The target was the mannose-6-phosphate isomerase type II C-terminal domain-containing protein.

Target sequence: MLIPDAWRKTPKHRSPWGYYQILTDMPDHRIRRIVVYPGQSLSYQRHFHRSEHWYVIQGYAAVIKNGIGYALSQGKAIDLPVECWHRISNQGKENLVFIEIQTGDNFSDNDIERAEDDYGRV

Starting nanobody, numbered sequentially along the chain: QVQLVESGGGLVQAGGSLRLSCAASGSISNFFSVGWYRQAPGKQRELVAVINSRGGTAYADSVEGRSTISSDNAKNTVYLQLSSLKPEDTAVYYCNALVFVSPGSDILPQYWGQGTQVTVSS

Predicted complex (target, then binder):
């Protein structure tokens, strides 16, 4: 099935590292499409009330999961259980695009603890 | 097992230049990425520049146009050339490498150097 223009109209939530779009937001899951610009990373962080599954659509990512690095190319995935420390980095020259599936009972932006911020945000 | 040793830091006047070197003991021929990070007193560590195994480079906005990252694979060394230095560039500069544990593995051990101090006086 083709849904040609829906993707162009989905609001982007911008940050210095890239942006995300909320694709589904339900009481028991949330799905985001996340774009990370070349050389950018999300912060090293964990959540107390949700787990995440990341599936790479495009690009080449390094994921640090509880201190261990994993390479993810197109079609690769990783599970990030609740309270798992995680970070994804785009260390290539193309955009990194991945789908994030959140499960749990709290998807608030306040459900985050950060250890490092690689972008120099002061 | 890879060990990283940074060198080339020091005291420099504003407007000056430095070349930082990150020498690896052990092979980085199978690297995912090598990057330079910096941390100023009271600030979080931030990316400065990164080079990946697919030939791409990326730079933080704060140093874009004033920095060049390059590699010399024969010497297992990555360089960061910094020019037009500003007092705000004062920091400890760290080398970071993500290196595949073996060909075909998705596991990326992460290695950090001890850091080299760069101090830019006005």

All structures and binding outcomes here were predicted by computation, with no affinity measurements behind them.

The first candidate, S33Y in the nanobody's CDR1, came out behind the starting sequence in the prediction. Neither could be placed reliably on the target, so no contact explained the difference.

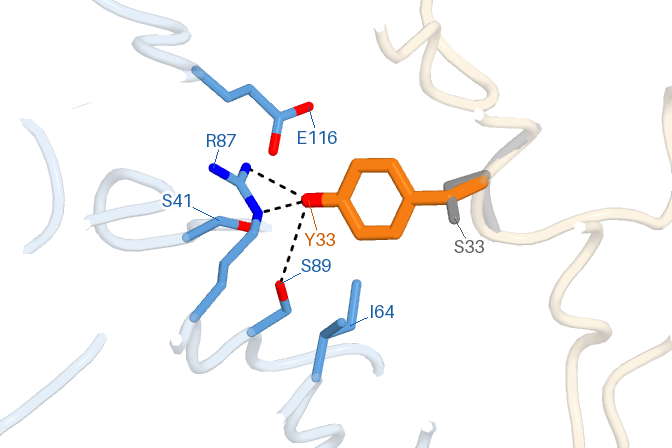
Close-up of S33Y near target I64, R87 and E116, with the old side chain in gray, the new one in orange and target residues in blue. Throughout, dashed lines are the polar contacts of just the one model drawn; the text goes by what most predictions agree on, which may be fewer bonds.

L108T, in CDR3, underperformed in silico. It traded a hydrophobic side chain for a smaller, polar one, but the binding mode remained uncertain and the starting sequence was kept.

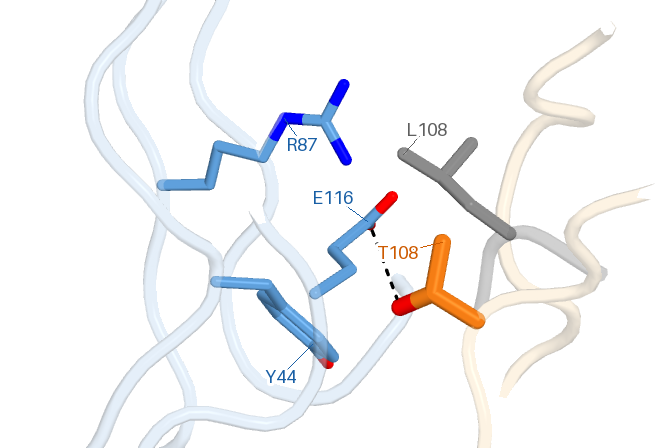
L108T shown with target Y44, R87 and E116.

A candidate combining N52I and R54Y in CDR2 with L98W and L108M in CDR3 was less likely to bind, by the model. Its extra hydrophobic and aromatic surface produced no dependable pose, and the mutations could not be judged separately.

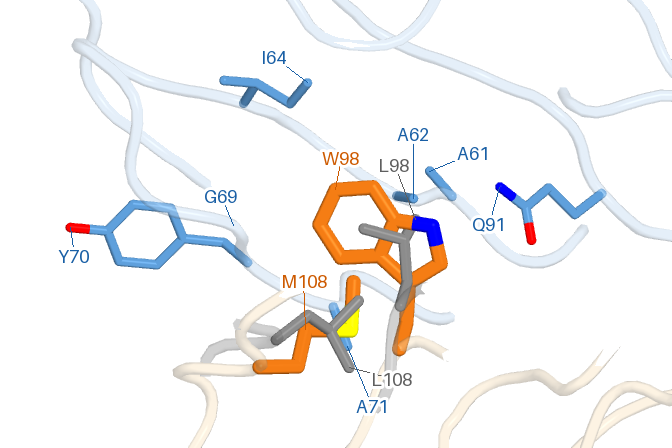
L108M and L98W beside target A62, I64, Y70, A71 and Q91.

G56D, in CDR2, was predicted to stabilize the complex greatly. A well-defined pose appeared, with the new aspartate against G92 and K93 in a target loop. A carboxylate near that lysine plausibly helped to anchor the nanobody, and replacing glycine may also have stiffened CDR2. This candidate became the parent sequence.

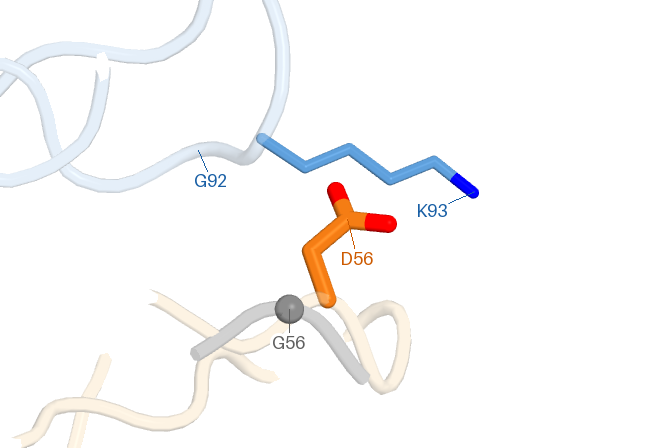
G56D next to target G92 and K93.

The predicted effect of F32H, in CDR1, was positive. The phenylalanine had lain against target Y60, A61, A62, A71 and Q91. Histidine stayed against Y60 and Q91, while hydrogen bonds formed from its side chain to the A61 backbone and from its own backbone to Y60. A ring with polar atoms seemed to suit this partly polar surface.

The interface shifted elsewhere too. Nanobody S33 and V50 reached target Q91, and R45 replaced Y37 against target Y119, while nanobody Q44 lost its hydrogen bond to the target E116 backbone and D56 left G92. F32H was carried forward.

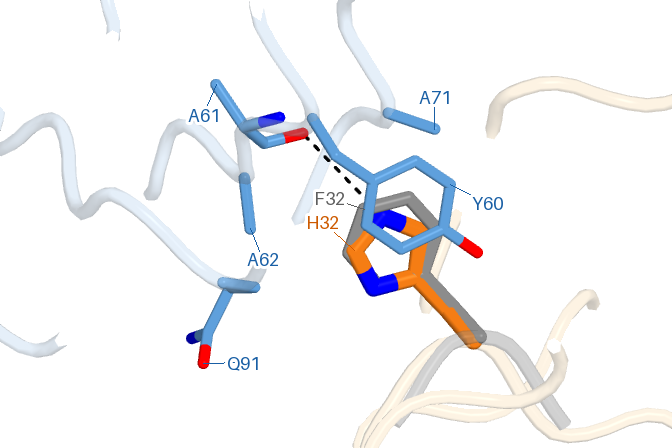
F32H among target Y60, A61, A62, A71 and Q91.

A58H, in CDR2, came out far behind in the prediction. The alanine had rested on target P38, and with histidine the nanobody no longer docked convincingly. There was probably too little room for a ring beside this target loop.

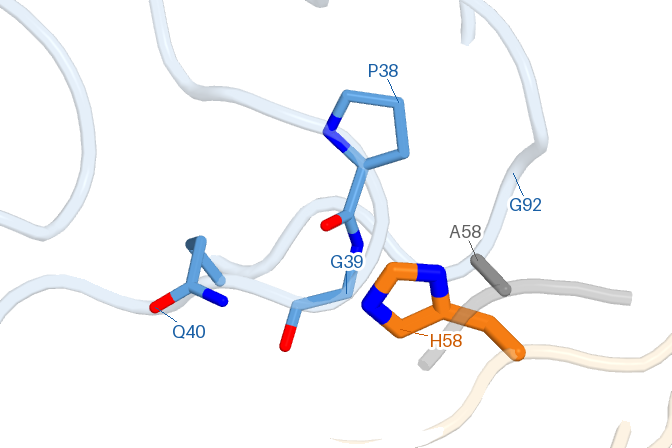
A58H with target P38, G39, Q40 and G92.

Pairing A58S with L98F left predicted binding essentially unchanged. Serine preserved the contact with target P38. In CDR3, the leucine had only grazed target A62, I64 and Q91, whereas phenylalanine packed against them. Nanobody L108 also reached target A62, and W112 reached R121. The added contact brought no net benefit, and the parent sequence was retained.

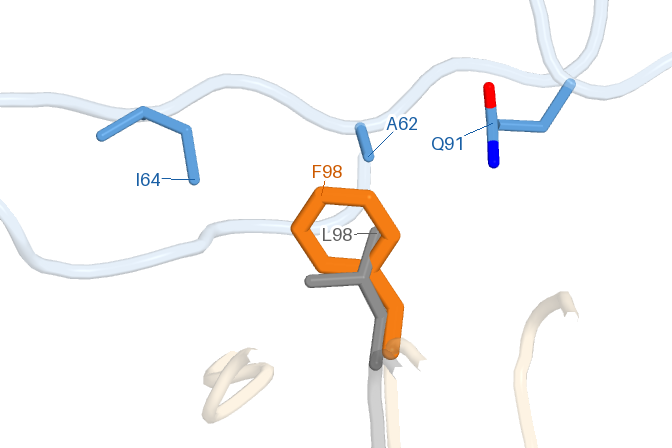
L98F facing target A62, I64 and Q91.

Together, N52V, D56E, F100I and D106Y were predicted to destabilize the complex severely. No reliable pose survived, and each replaced residue had had a role. Nanobody N52 had touched target Y60 and hydrogen-bonded to the Q91 backbone, while D56 had formed a salt bridge with K93. In CDR3, F100 had leaned on target A71, and D106 had paired with that residue backbone to backbone. Valine's inability to form a side-chain hydrogen bond was one possible cause among several.

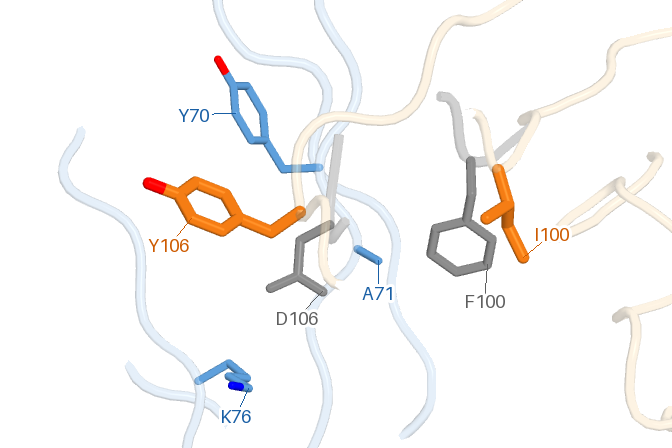
D106Y and F100I overlaid on the parent pose near target Y70, A71 and K76.

S53E with L98F outperformed the parent sequence in silico. In CDR2, glutamate hydrogen-bonded to target Y60 as serine had, and phenylalanine again replaced a glancing leucine contact with packing on the target's strand residues A62 and I64. The backbone of nanobody H32 lost its bond to Y60. A carboxylate is a good acceptor for a tyrosine hydroxyl, and the ring may have filled the hydrophobic patch better, but neither change was tested alone against this parent. Both were adopted.

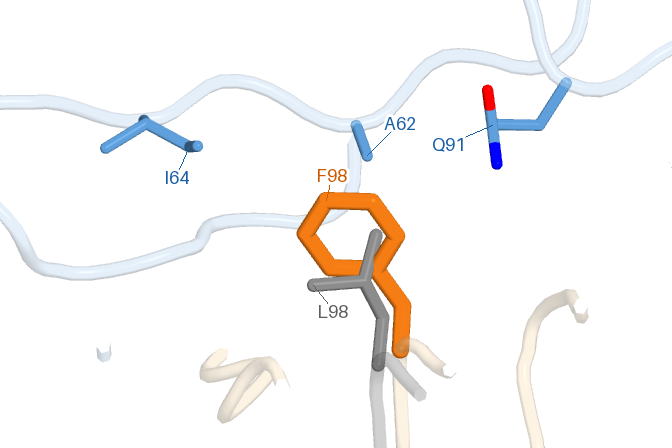
L98F alongside target A62, I64 and Q91.

H32L made the nanobody much less likely to bind, by the model. Histidine had packed against target Y60 and Q91 and bonded to the A61 backbone, and the leucine variant had no trustworthy pose. Since phenylalanine had supported a pose here, the loss of a flat ring may have mattered as well as the loss of polarity.

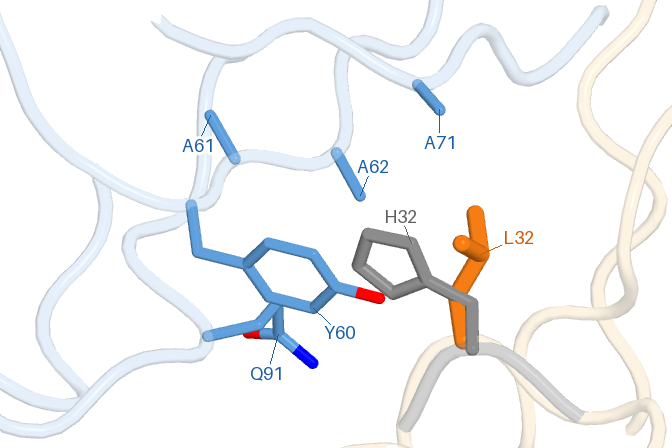
H32L overlaid on the parent pose with target Y60, A61 and Q91.

For F98V, the predicted effect was strongly negative. Removing the ring that covered target A62 and I64 left the binding mode unresolved. Valine was probably too short to reach a patch that even leucine had only brushed.

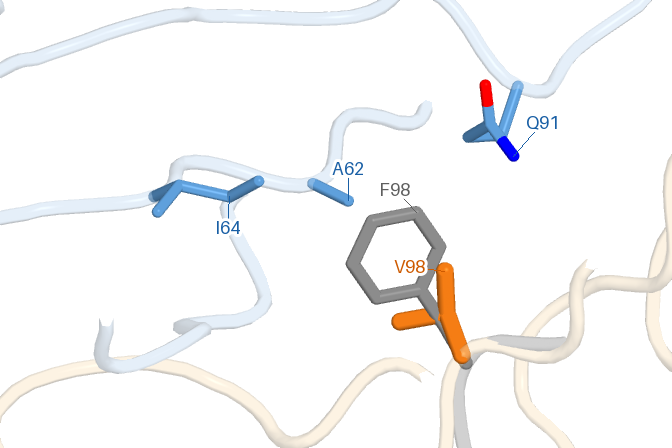
F98V overlaid on the parent pose with target A62, I64 and Q91.

The candidate carrying H32Y, N52G, T57I and D106N underperformed badly in silico and had no credible pose. It altered the nanobody histidine beside target Y60 and A61, removed the amide that bonded to the Q91 backbone, and changed residues that skimmed K93 and paired with A71. Losing the asparagine could have contributed, but no single mutation could be blamed.

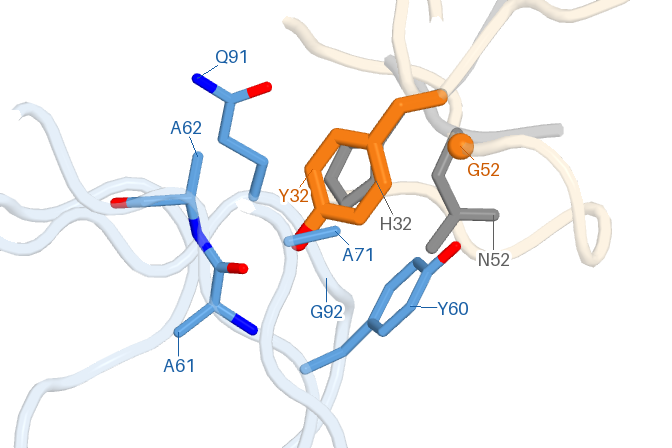
H32Y and N52G near target Y60, A61, Q91 and G92.

N52P alone was predicted to destabilize the complex sharply. The asparagine had rested on target Y60 and hydrogen-bonded to the Q91 backbone, and the pose became uncertain without it. Proline cannot donate that bond and may also have distorted CDR2. Every replacement tried here lacked the amide, which was consistent with a role for it, although only this one was made in isolation.

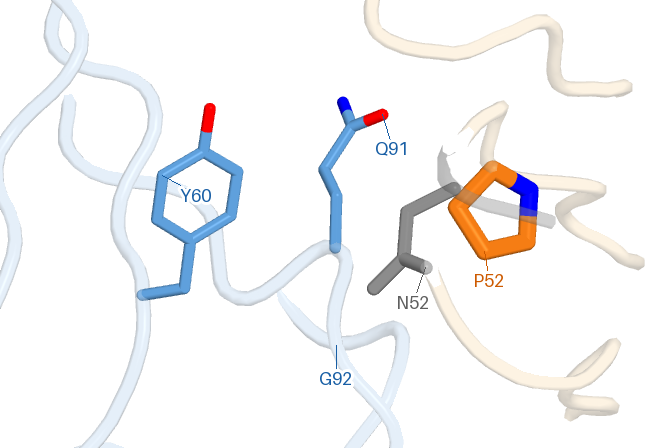
N52P with target Y60, Q91 and G92.

A58S combined with I107R came out behind in the prediction. Serine still touched target P38, and the CDR3 arginine kept isoleucine's contact with target Y70 while extending to I68. The contacts did not explain the decline, though placing a charge against hydrophobic strand residues may have carried a cost.

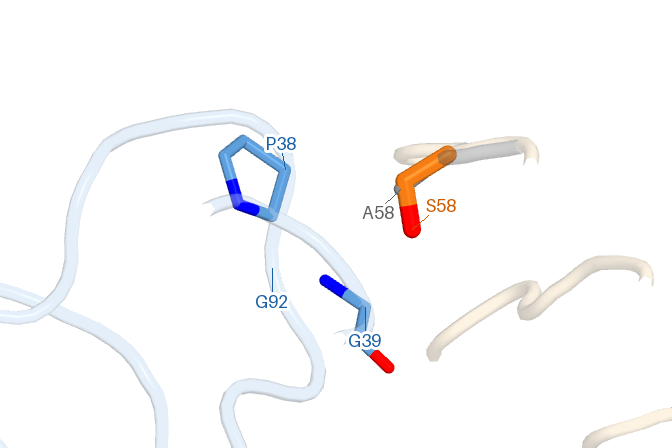
A58S beside target P38, G39 and G92.

The set A58S, I107R, P109D and Q110E came out ahead of the parent sequence in the prediction. S58 and R107 made the same contacts as in the preceding candidate, so the gain pointed to the added CDR3 pair. Position 109 made no lasting contact as either proline or aspartate. Nanobody Q110 had hydrogen-bonded to the target G120 backbone, whereas E110 lay against I64 and formed a salt bridge with R87.

That charge pairing was the likeliest explanation, although an indirect effect of P109D could not be excluded. The predicted gain came despite nanobody H32 losing its bond to the target A61 backbone. All four mutations entered the parent sequence.

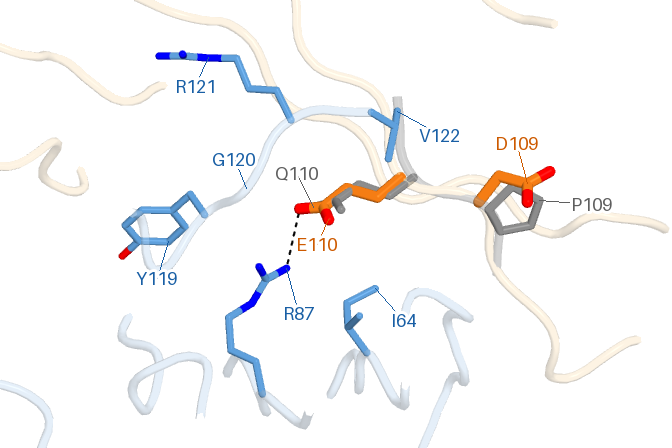
Q110E and P109D near target I64, R87, Y119, G120 and R121.

With L108P, the nanobody was far less likely to bind, by the model. The leucine had packed on target A62, G69, Y70 and A71, and its backbone had hydrogen-bonded to that of G69. The variant adopted a different pose, with proline against target Y44 and W85. Proline lacks both leucine's reach and a backbone NH, so it probably could not sustain the pairing with the target strand.

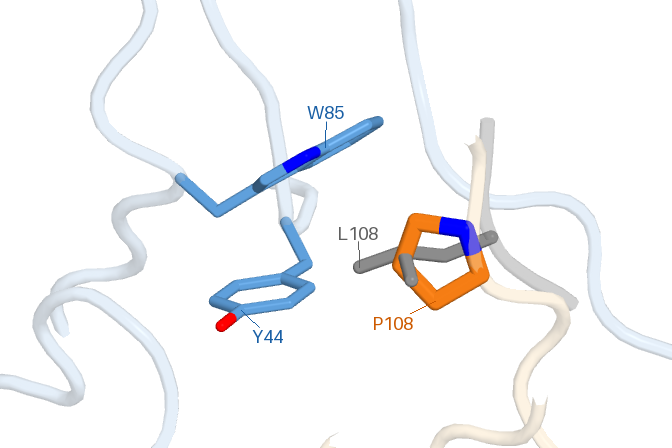
L108P shown with target Y44 and W85.

V50Y, in CDR2, had a negative predicted effect. Valine had touched only target Q91, while tyrosine also reached G39 and G92 and hydrogen-bonded to their backbones. However, nanobody S58 lost contact with target P38, and F98 with Q91. The larger ring seemed to gain its contacts at its neighbors' expense, and it was not kept.

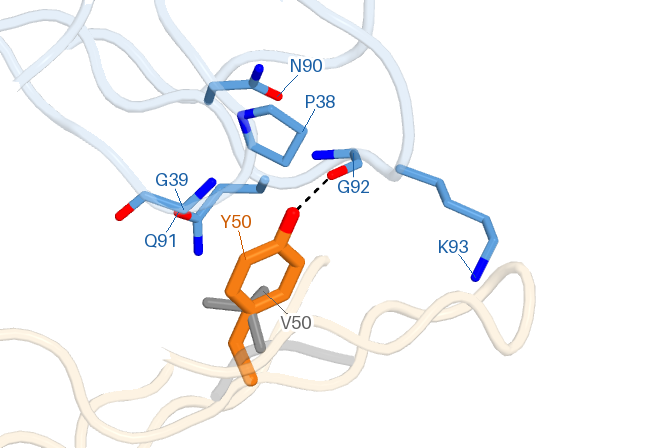
V50Y among target P38, G39, Q91, G92 and K93.

The best design overall carried F32H, S53E, G56D, A58S, L98F, I107R, P109D and Q110E. It came out far ahead of the starting nanobody in the prediction and had a confidently modelled interface.

Final sequence: QVQLVESGGGLVQAGGSLRLSCAASGSISNFHSVGWYRQAPGKQRELVAVINERGDTSYADSVEGRSTISSDNAKNTVYLQLSSLKPEDTAVYYCNAFVFVSPGSDRLDEYWGQGTQVTVSS

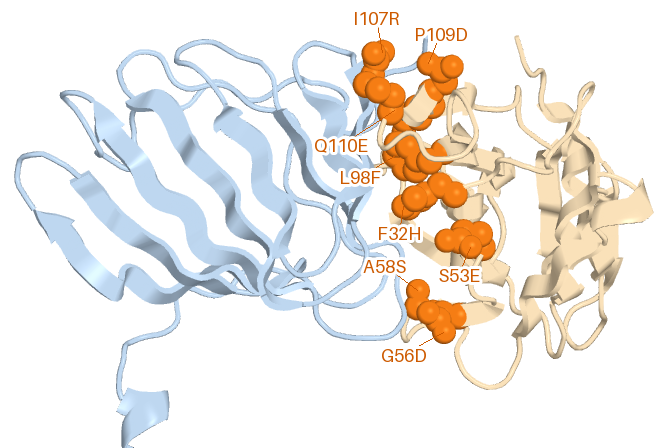
The whole final complex, with the target in pale blue, the nanobody in pale orange and side chains that differ from the start as orange spheres.

For this target, the predictions favored a hydrophobic center supported by hydrogen bonds and well-placed acidic residues. Aspartate at nanobody position 56, facing target K93, gave the clearest single gain, and glutamate at 110 appeared to serve similarly opposite R87. Around target Y60 and Q91, the preferred binder had histidine at 32, asparagine at 52 and a hydrogen-bonding side chain at 53. The target's A62 and I64 were best covered by phenylalanine at 98, while its G69–A71 strand was met by leucine at 108 and backbone pairing from 106 and 108. Nanobody framework residues Y37, R45 and W112 completed the interface at target Y119.

The predictions disfavored bulky rings at nanobody positions 50 and 58, leucine at 32, a short side chain at 98, and proline at 52 or 108. Extra contacts alone did not ensure better predicted binding, which seemed to depend on matching charge and shape without displacing the neighboring residues.